Redesigning a minibinder for a HicB antitoxin

The target was a type II toxin-antitoxin system HicB family antitoxin from Porphyromonas.

Target sequence: MNTITAHIEGTKSKGFAIYANAFDSVIATDGKTVAEAQANFREAIETTALSYEETGDNDIAQALREAEVEYIYDVSALFSLFKDINASQFIKRTSISNETLRQWRAGQKVPKHRLQEVESAIHQLAEELRAVRLR

Starting binder sequence: MKKLHLSFQGKLSPSDMKLLEELKDLVKENSDPDEIKNMLEKISKEMPDNFSAQKFVDAIYSKL

Computed backbone of the complex, before any changes:
């Protein structure tokens, strides 16, 4: 296993949860900030690796320690985490209406192709920000 | 026979921590799935405002 897929959900007021499945494990952490939750998640990976060593699964333990973590954000949490992004202005980069976005932020499931559209728009914004030069 | 490996790293009250340790013990001992499900329900009811605990419980249900 080269990558652990970890899901981030939550808000600053509720706190952030990170959870993952890797091999036969269930790993969950929390934190008041995303950074805190991510640090706790790295500690939880090590704890899980030690548990596998106790059962003789040393190759799984090594795979967990060497894995990169890919964090996946829930759309409802995205704009709560990145408040510098105005959601109603951002969605104009897509074909998605503000009414649809509001439903997704309230918990309605997001079709996969729409997730890809939002993700692409996020990456385009990141490239624009990276290109910014100031005197 | 196949053991689940459970890790929860969050801030919990002593009583909530005890509940999670009881769950870990049940899973480590490969207890009856119904007994594990009853403990998951108890944790869900005892920690209604703990978002990460609710996600942990849900993820474990998916493995049973």
């Amino acid at each position: 296993m080269n990558t652990i897929t970890a899901h981030i959900e939550g808000t600053k007021s509720k706190g952030f949860a990170i959870y993952a499945n890797a091999f036969d494990s269930v790993i969950a952490t929390d934190g008041k900030t995303v950074a805190e939750a991510q640090a706790n998640f790295r500690e939880a990976i090590e704890t899980t690796a030690l548990s596998y060593e106790e059962t003789g699964d040393n190759d799984i333990a090594q795979a967990l320690r060497e894995a990169e973590v890919e964090y996946i954000y829930d759309v409802s949490a995205l704009f709560s985490l990145f408040k510098d992004i105005n959601a109603s202005q951002f969605i104009k980069r897509t074909s998605i209406s503000n009414e649809t976005l509001r439903q997704w932020r309230a918990g309605q499931k997001v079709p996969k192709h729409r997730l890809q559209e939002v993700e692409s728009a996020i990456h385009q914004l990141a490239e624009e920000l990276r290109a910014v030069r100031l005197r | 026979m196949k053991k689940l490996h459970l890790s929860f790293q969050g801030k919990l009250s002593p009583s909530d921590m005890k509940l999670l340790e009881e769950l870990k013990d049940l899973v480590k001992e490969n207890s009856d799935p119904d007994e594990i499900k009853n403990m998951l329900e108890k944790i869900s009811k005892e920690m209604p405002d703990n978002f990460s605990a609710q996600k942990f419980v849900d993820a474990i249900y998916s493995k049973l």

All structures and outcomes here were predicted by computer, and none was tested experimentally.

The first candidate changed the binder's I to R at position 60. Its predicted interaction with the target was greatly weakened. I60, in the third helix, had rested against target V26, whereas the variant could not be placed reliably on the target. A long, charged side chain was probably a poor partner for that hydrophobic valine, and the starting design remained the current lead.

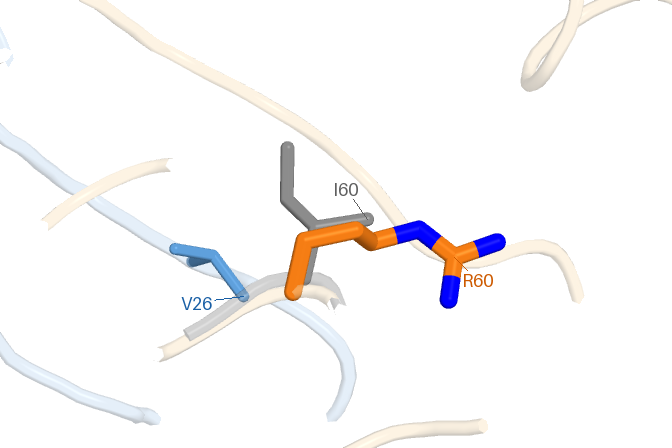
I to R at binder position 60 near target V26, with the old side chain gray, the new one orange and target residues blue. Dashes in these pictures mark polar contacts in a single prediction; the text follows the consensus of the predictions, so the two can differ.

For the variant with S to A at position 52, predicted binding improved. S52, in the same helix, had touched target A17 and D30 and hydrogen-bonded to D30. Alanine gave up the bond but still touched both residues. A small nonpolar group may have suited this spot better than a hydroxyl, which is costly to strip of water. This became the current lead.

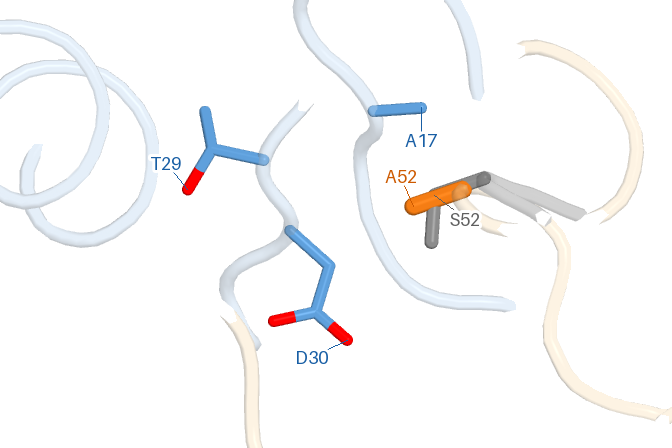
S to A at binder position 52, with target A17, T29 and D30.

Consider next A to Y at position 52 with F to Q at position 56. The pair was predicted to hurt binding severely and was dropped. Binder A52 had sat against target A17 and D30, and binder F56 against target V26 and A28, but now no convincing complex emerged. Tyrosine may have been too bulky, or glutamine too polar.

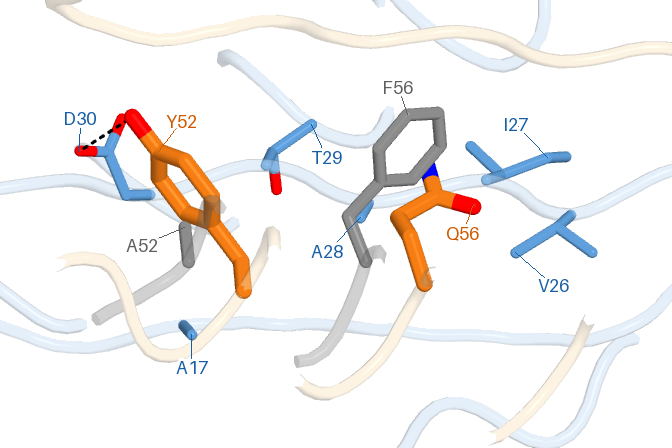
A to Y at binder position 52 and F to Q at 56, with target A17, V26, A28 and D30.

With K to Q at position 3 and H to L at position 5, the modelled interaction was far weaker than the current lead's. Binder K3, in a loop, had only grazed target D24. H5, in the binder's first strand, had paired its backbone with target D24 and V26, touched S25, Y52 and T55, and hydrogen-bonded to S51. The variant had no dependable binding position. Leucine's side chain cannot hydrogen-bond, making it the likelier, though unproven, cause.

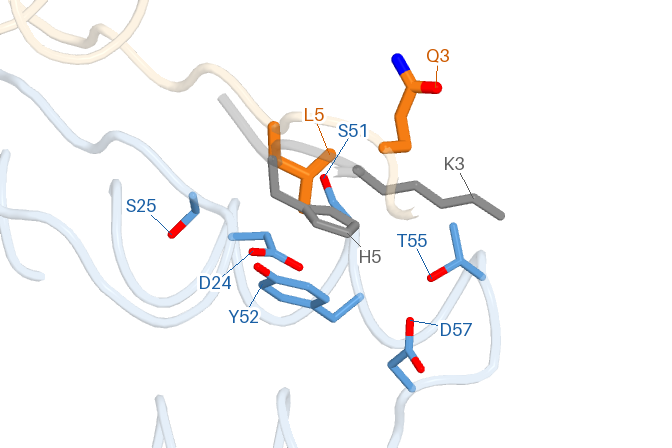
K to Q at binder position 3 and H to L at 5, with target D24, S25, S51, Y52 and T55.

For L to K at position 6 with F to Y at position 51, predicted binding deteriorated sharply. Binder L6 had leaned on target V26 from the strand, and binder F51 on target E9, G10 and A17 from the third helix. No trustworthy complex remained. A charge beside the valine seemed more disruptive than a hydroxyl on a ring, but this candidate could not separate them.

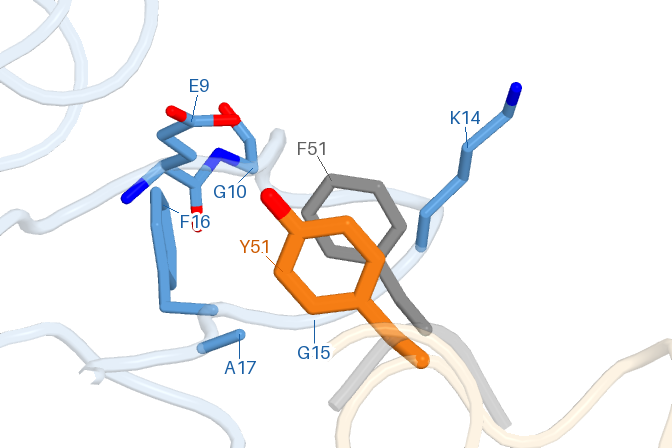
F to Y at binder position 51, overlaid on the earlier design's pose, with target E9, G10 and A17.

Take I to L at position 60. It hurt predicted binding, so isoleucine stayed. Both side chains touched target V26, and the contacts did not explain the difference. Isoleucine's particular branching may have mattered as well as its hydrophobicity.

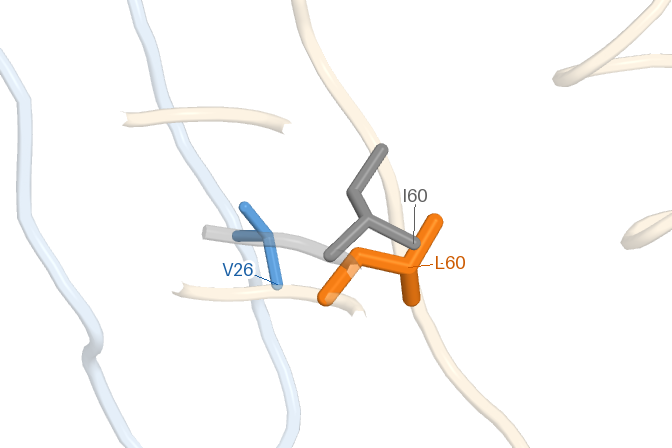
I to L at binder position 60, with target V26.

In the variant with F to Q at position 8 and K to D at position 63, the computed interaction was greatly weakened. Binder F8 had lain on target A28, and binder K63, near the end of the third helix, had reached target N21 and V26. The variant found no reliable placement. Either the lost aromatic ring or the shorter, oppositely charged side chain could have been responsible.

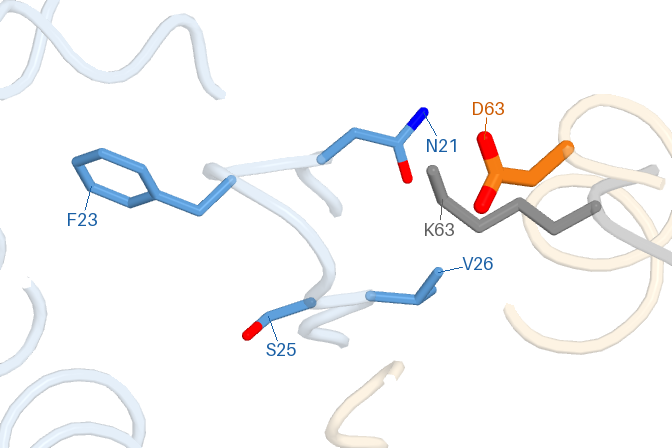
K to D at binder position 63, with target N21 and V26.

For F to W at position 8, predicted binding deteriorated. Tryptophan still touched target A28, and binder S7 even gained a hydrogen bond to target T48, so the contacts offered no explanation. The larger ring may have fitted less comfortably, and F8 was kept.

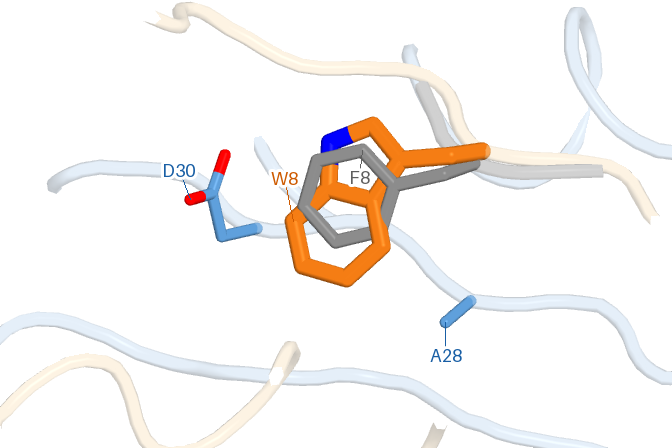
F to W at binder position 8, with target A28 and D30.

Now consider S to T at position 7 with Q to R at position 9. Together they helped predicted binding. Both strand positions kept their backbone hydrogen bonds, 7 to target V26 and A28 and 9 to target A28 and D30. Binder S7 had also bonded to the backbone of target A44, whereas T7 nestled against A44 and T47 and bonded to T48. Binder Q9 had touched target T29 and A44, whereas R9 touched A44 and formed a salt bridge with E43.

Threonine favors strands and adds a methyl group for packing, and arginine complements an acidic neighbor, so either could have contributed. Both joined A52 in the current lead.

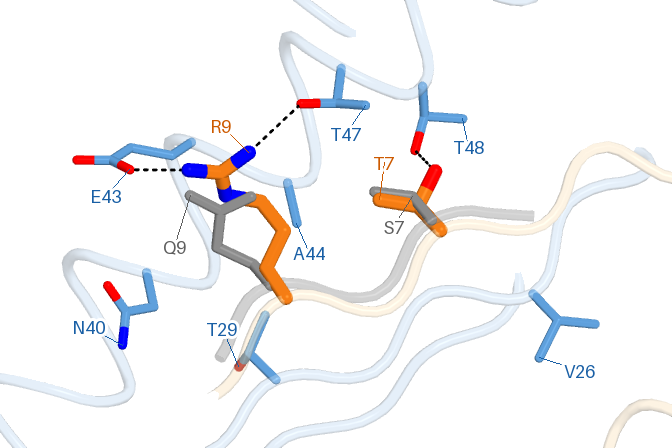
S to T at binder position 7 and Q to R at 9, with target E43, A44, T47 and T48.

With L to A at position 6 and F to D at position 51, the modelled interaction was weakened. Alanine scarcely reached target V26, which leucine had covered. Aspartate left the phenylalanine's site on target G10 and K14 for T11 and K12, forming a salt bridge with K12. Binder A52 also lost touch with target A17. The new polar contacts apparently did not repay the lost packing, and neither replacement was kept.

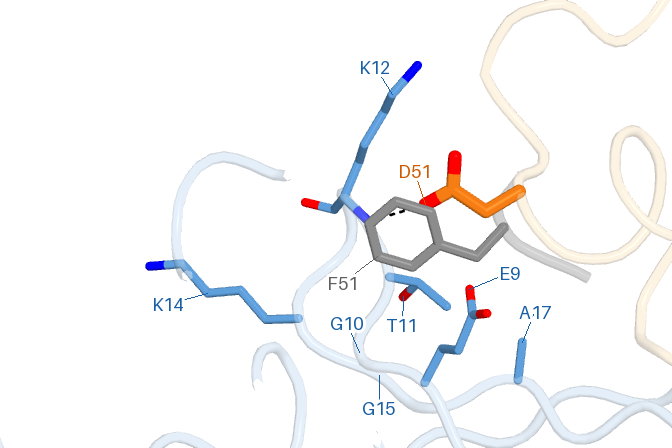
F to D at binder position 51, with target G10, T11, K12 and K14.

For K to W at position 55, predicted binding improved. Binder K55, in the third helix, had formed a salt bridge with target E9 and touched Y19. Tryptophan gave up the bridge and spread across target Y19, A20, N21, V26 and A28, while binder N50 gained a hydrogen bond to target D30. Covering this largely nonpolar patch was probably worth more than an exposed charge pair. W55 was carried into the current lead.

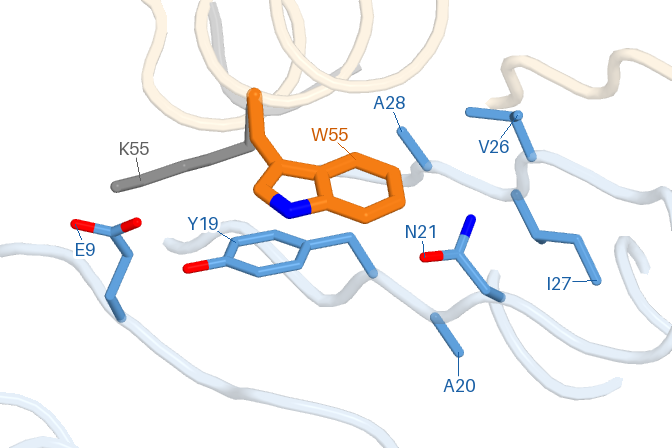
K to W at binder position 55, with target E9, Y19, A20, N21, V26 and A28.

Take next G to N at position 10. It was predicted to hurt binding badly. Binder G10, in the loop after the strand, had only brushed target D30 and N40. Asparagine hydrogen-bonded to D30, but the backbone of binder K11 lost its own bond to that residue. The loop may have needed glycine's small size or backbone freedom.

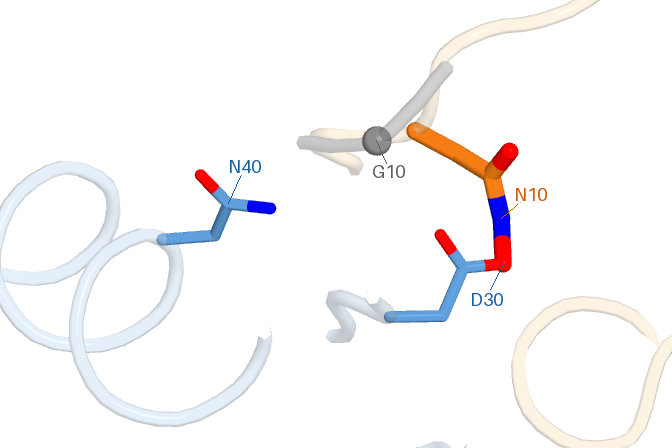
G to N at binder position 10, with target D30 and N40.

In the variant with A to L at position 52 and W to F at position 55, the predicted interaction was much weaker. Binder A52 had touched target A17, and binder W55 had covered the patch around target Y19 and V26, but no credible complex formed. Leucine may have crowded its site, or the smaller ring may have covered too little.

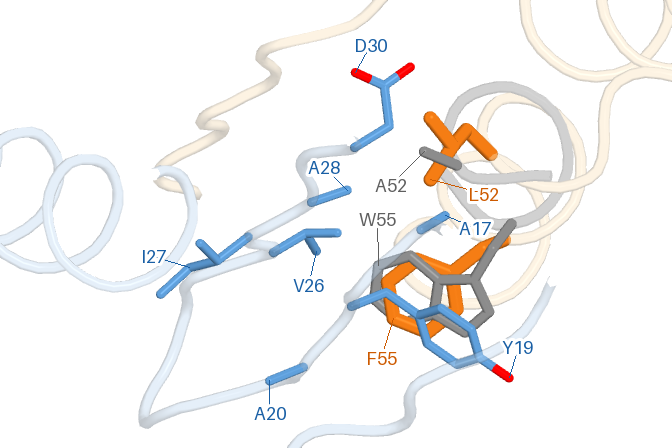
A to L at binder position 52 and W to F at 55, with target A17, Y19, V26 and A28.

For F to L at position 8 with W to R at position 55, computed binding deteriorated greatly. Leucine still touched target A28. Arginine behaved like the original lysine, bridging to target E9 and touching Y19 while leaving the rest of tryptophan's patch. Binder N50 lost its bond to target D30, and binder K11 came near the like-charged target K32. This fitted a preference for broad packing at 55, although leucine may have shared the blame.

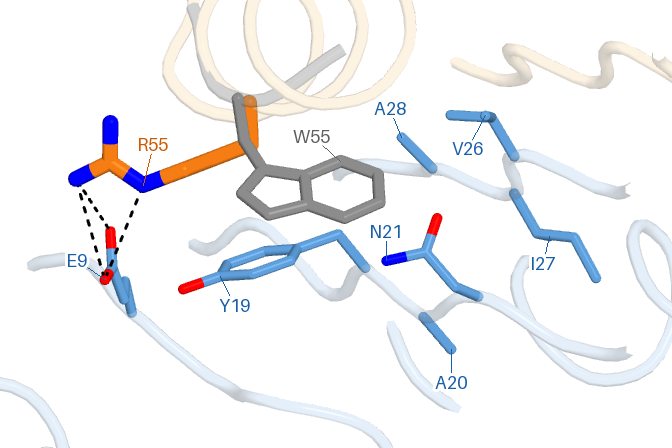
W to R at binder position 55, with target E9, Y19, V26 and A28.

Consider G to T at position 10 with E to D at position 21. The pair hurt predicted binding severely. Binder position 21, in the first helix, made no lasting target contact with either side chain. Threonine pressed against target T29 and D30 where glycine had made little contact, and binder K11 and N50 both lost their bonds to D30. Suspicion therefore fell on the loop replacement.

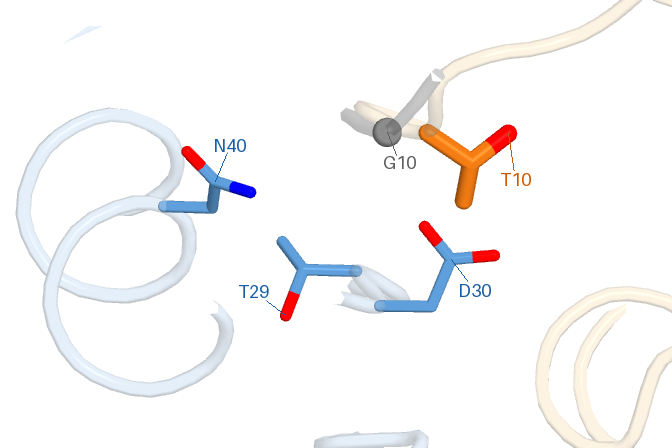
G to T at binder position 10, with target T29, D30 and N40.

With G to T at position 10 alone, the predicted interaction was again greatly weakened, so this replacement sufficed. Threonine touched target D30 and binder N50 lost its bond there, although binder K11 kept its own this time. Both side chains tried in place of glycine thus appeared to disturb the arrangement around D30, and G10 stayed.

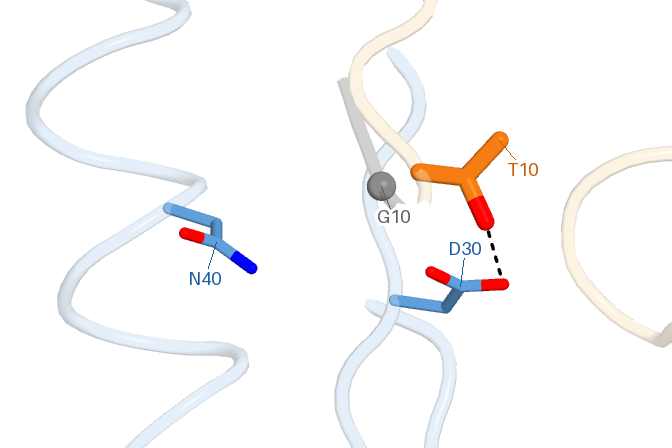
G to T at binder position 10, with target D30 and N40.

For F to Y at position 51 alone, predicted binding persisted about unchanged. Both rings lay against target E9, G10 and K14, so the hydroxyl seemed to be tolerated, and the current lead kept F51. This pointed to K6 as the problem in the earlier pairing, though the binder had changed since then.

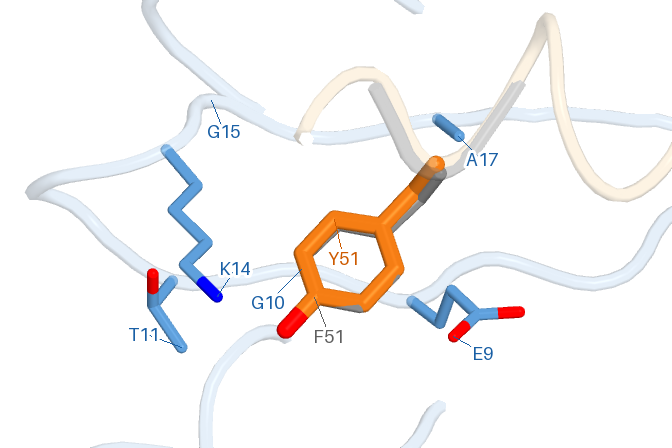
F to Y at binder position 51, with target E9, G10 and K14.

Now take H to W at position 5 with K to N at position 63. They were predicted to hurt binding badly. Binder H5 had fitted among target S25, S51, Y52 and T55, bonding to S51, and binder K63 had touched target V26. The variant could not be positioned with any certainty. Tryptophan may have overfilled the histidine's site, or asparagine may have been too short to reach the valine.

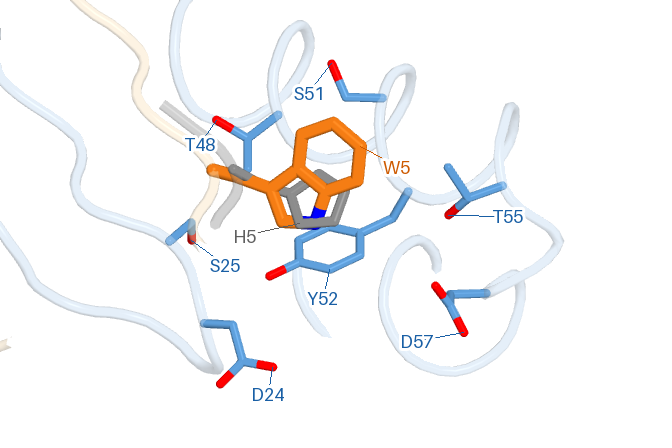
H to W at binder position 5, with target S25, S51, Y52 and T55.

The best design overall carried S to T at position 7, Q to R at 9, S to A at 52 and K to W at 55. It was predicted to bind far better than the starting design, and its interface was modelled with confidence.

Final binder sequence: MKKLHLTFRGKLSPSDMKLLEELKDLVKENSDPDEIKNMLEKISKEMPDNFAAQWFVDAIYSKL

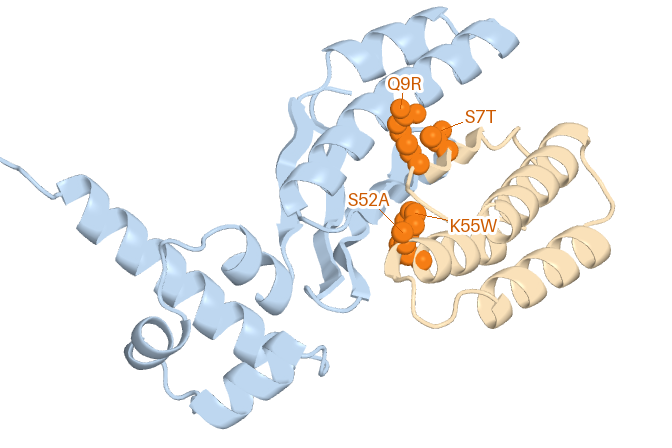
The final complex, with the target pale blue, the binder pale orange and side chains that differ from the start as orange spheres.

The predictions favored a binder that paired a strand with target D24, V26, A28 and D30 through the backbone at positions 5, 7 and 9. Their side chains faced the target's helical surface: histidine at 5 bonded to S51, threonine at 7 to T48, and arginine at 9 to E43. The last two were only tested together, and H5 was only replaced alongside other changes.

The predictions also favored nonpolar cover over target V26 and A28, from binder L6, F8, F56 and I60, with a broad tryptophan at 55 extending to target Y19. Position 52 did best with a small alanine against target A17, position 51 accepted either phenylalanine or tyrosine, and position 10 preferred glycine. They argued against charge at 60, a larger ring at 8 and asparagine or threonine at 10. Less directly, they discouraged bulk at 52, polar replacements at 6, 8 and 56, and trading nonpolar packing for a salt bridge at 51 or 55.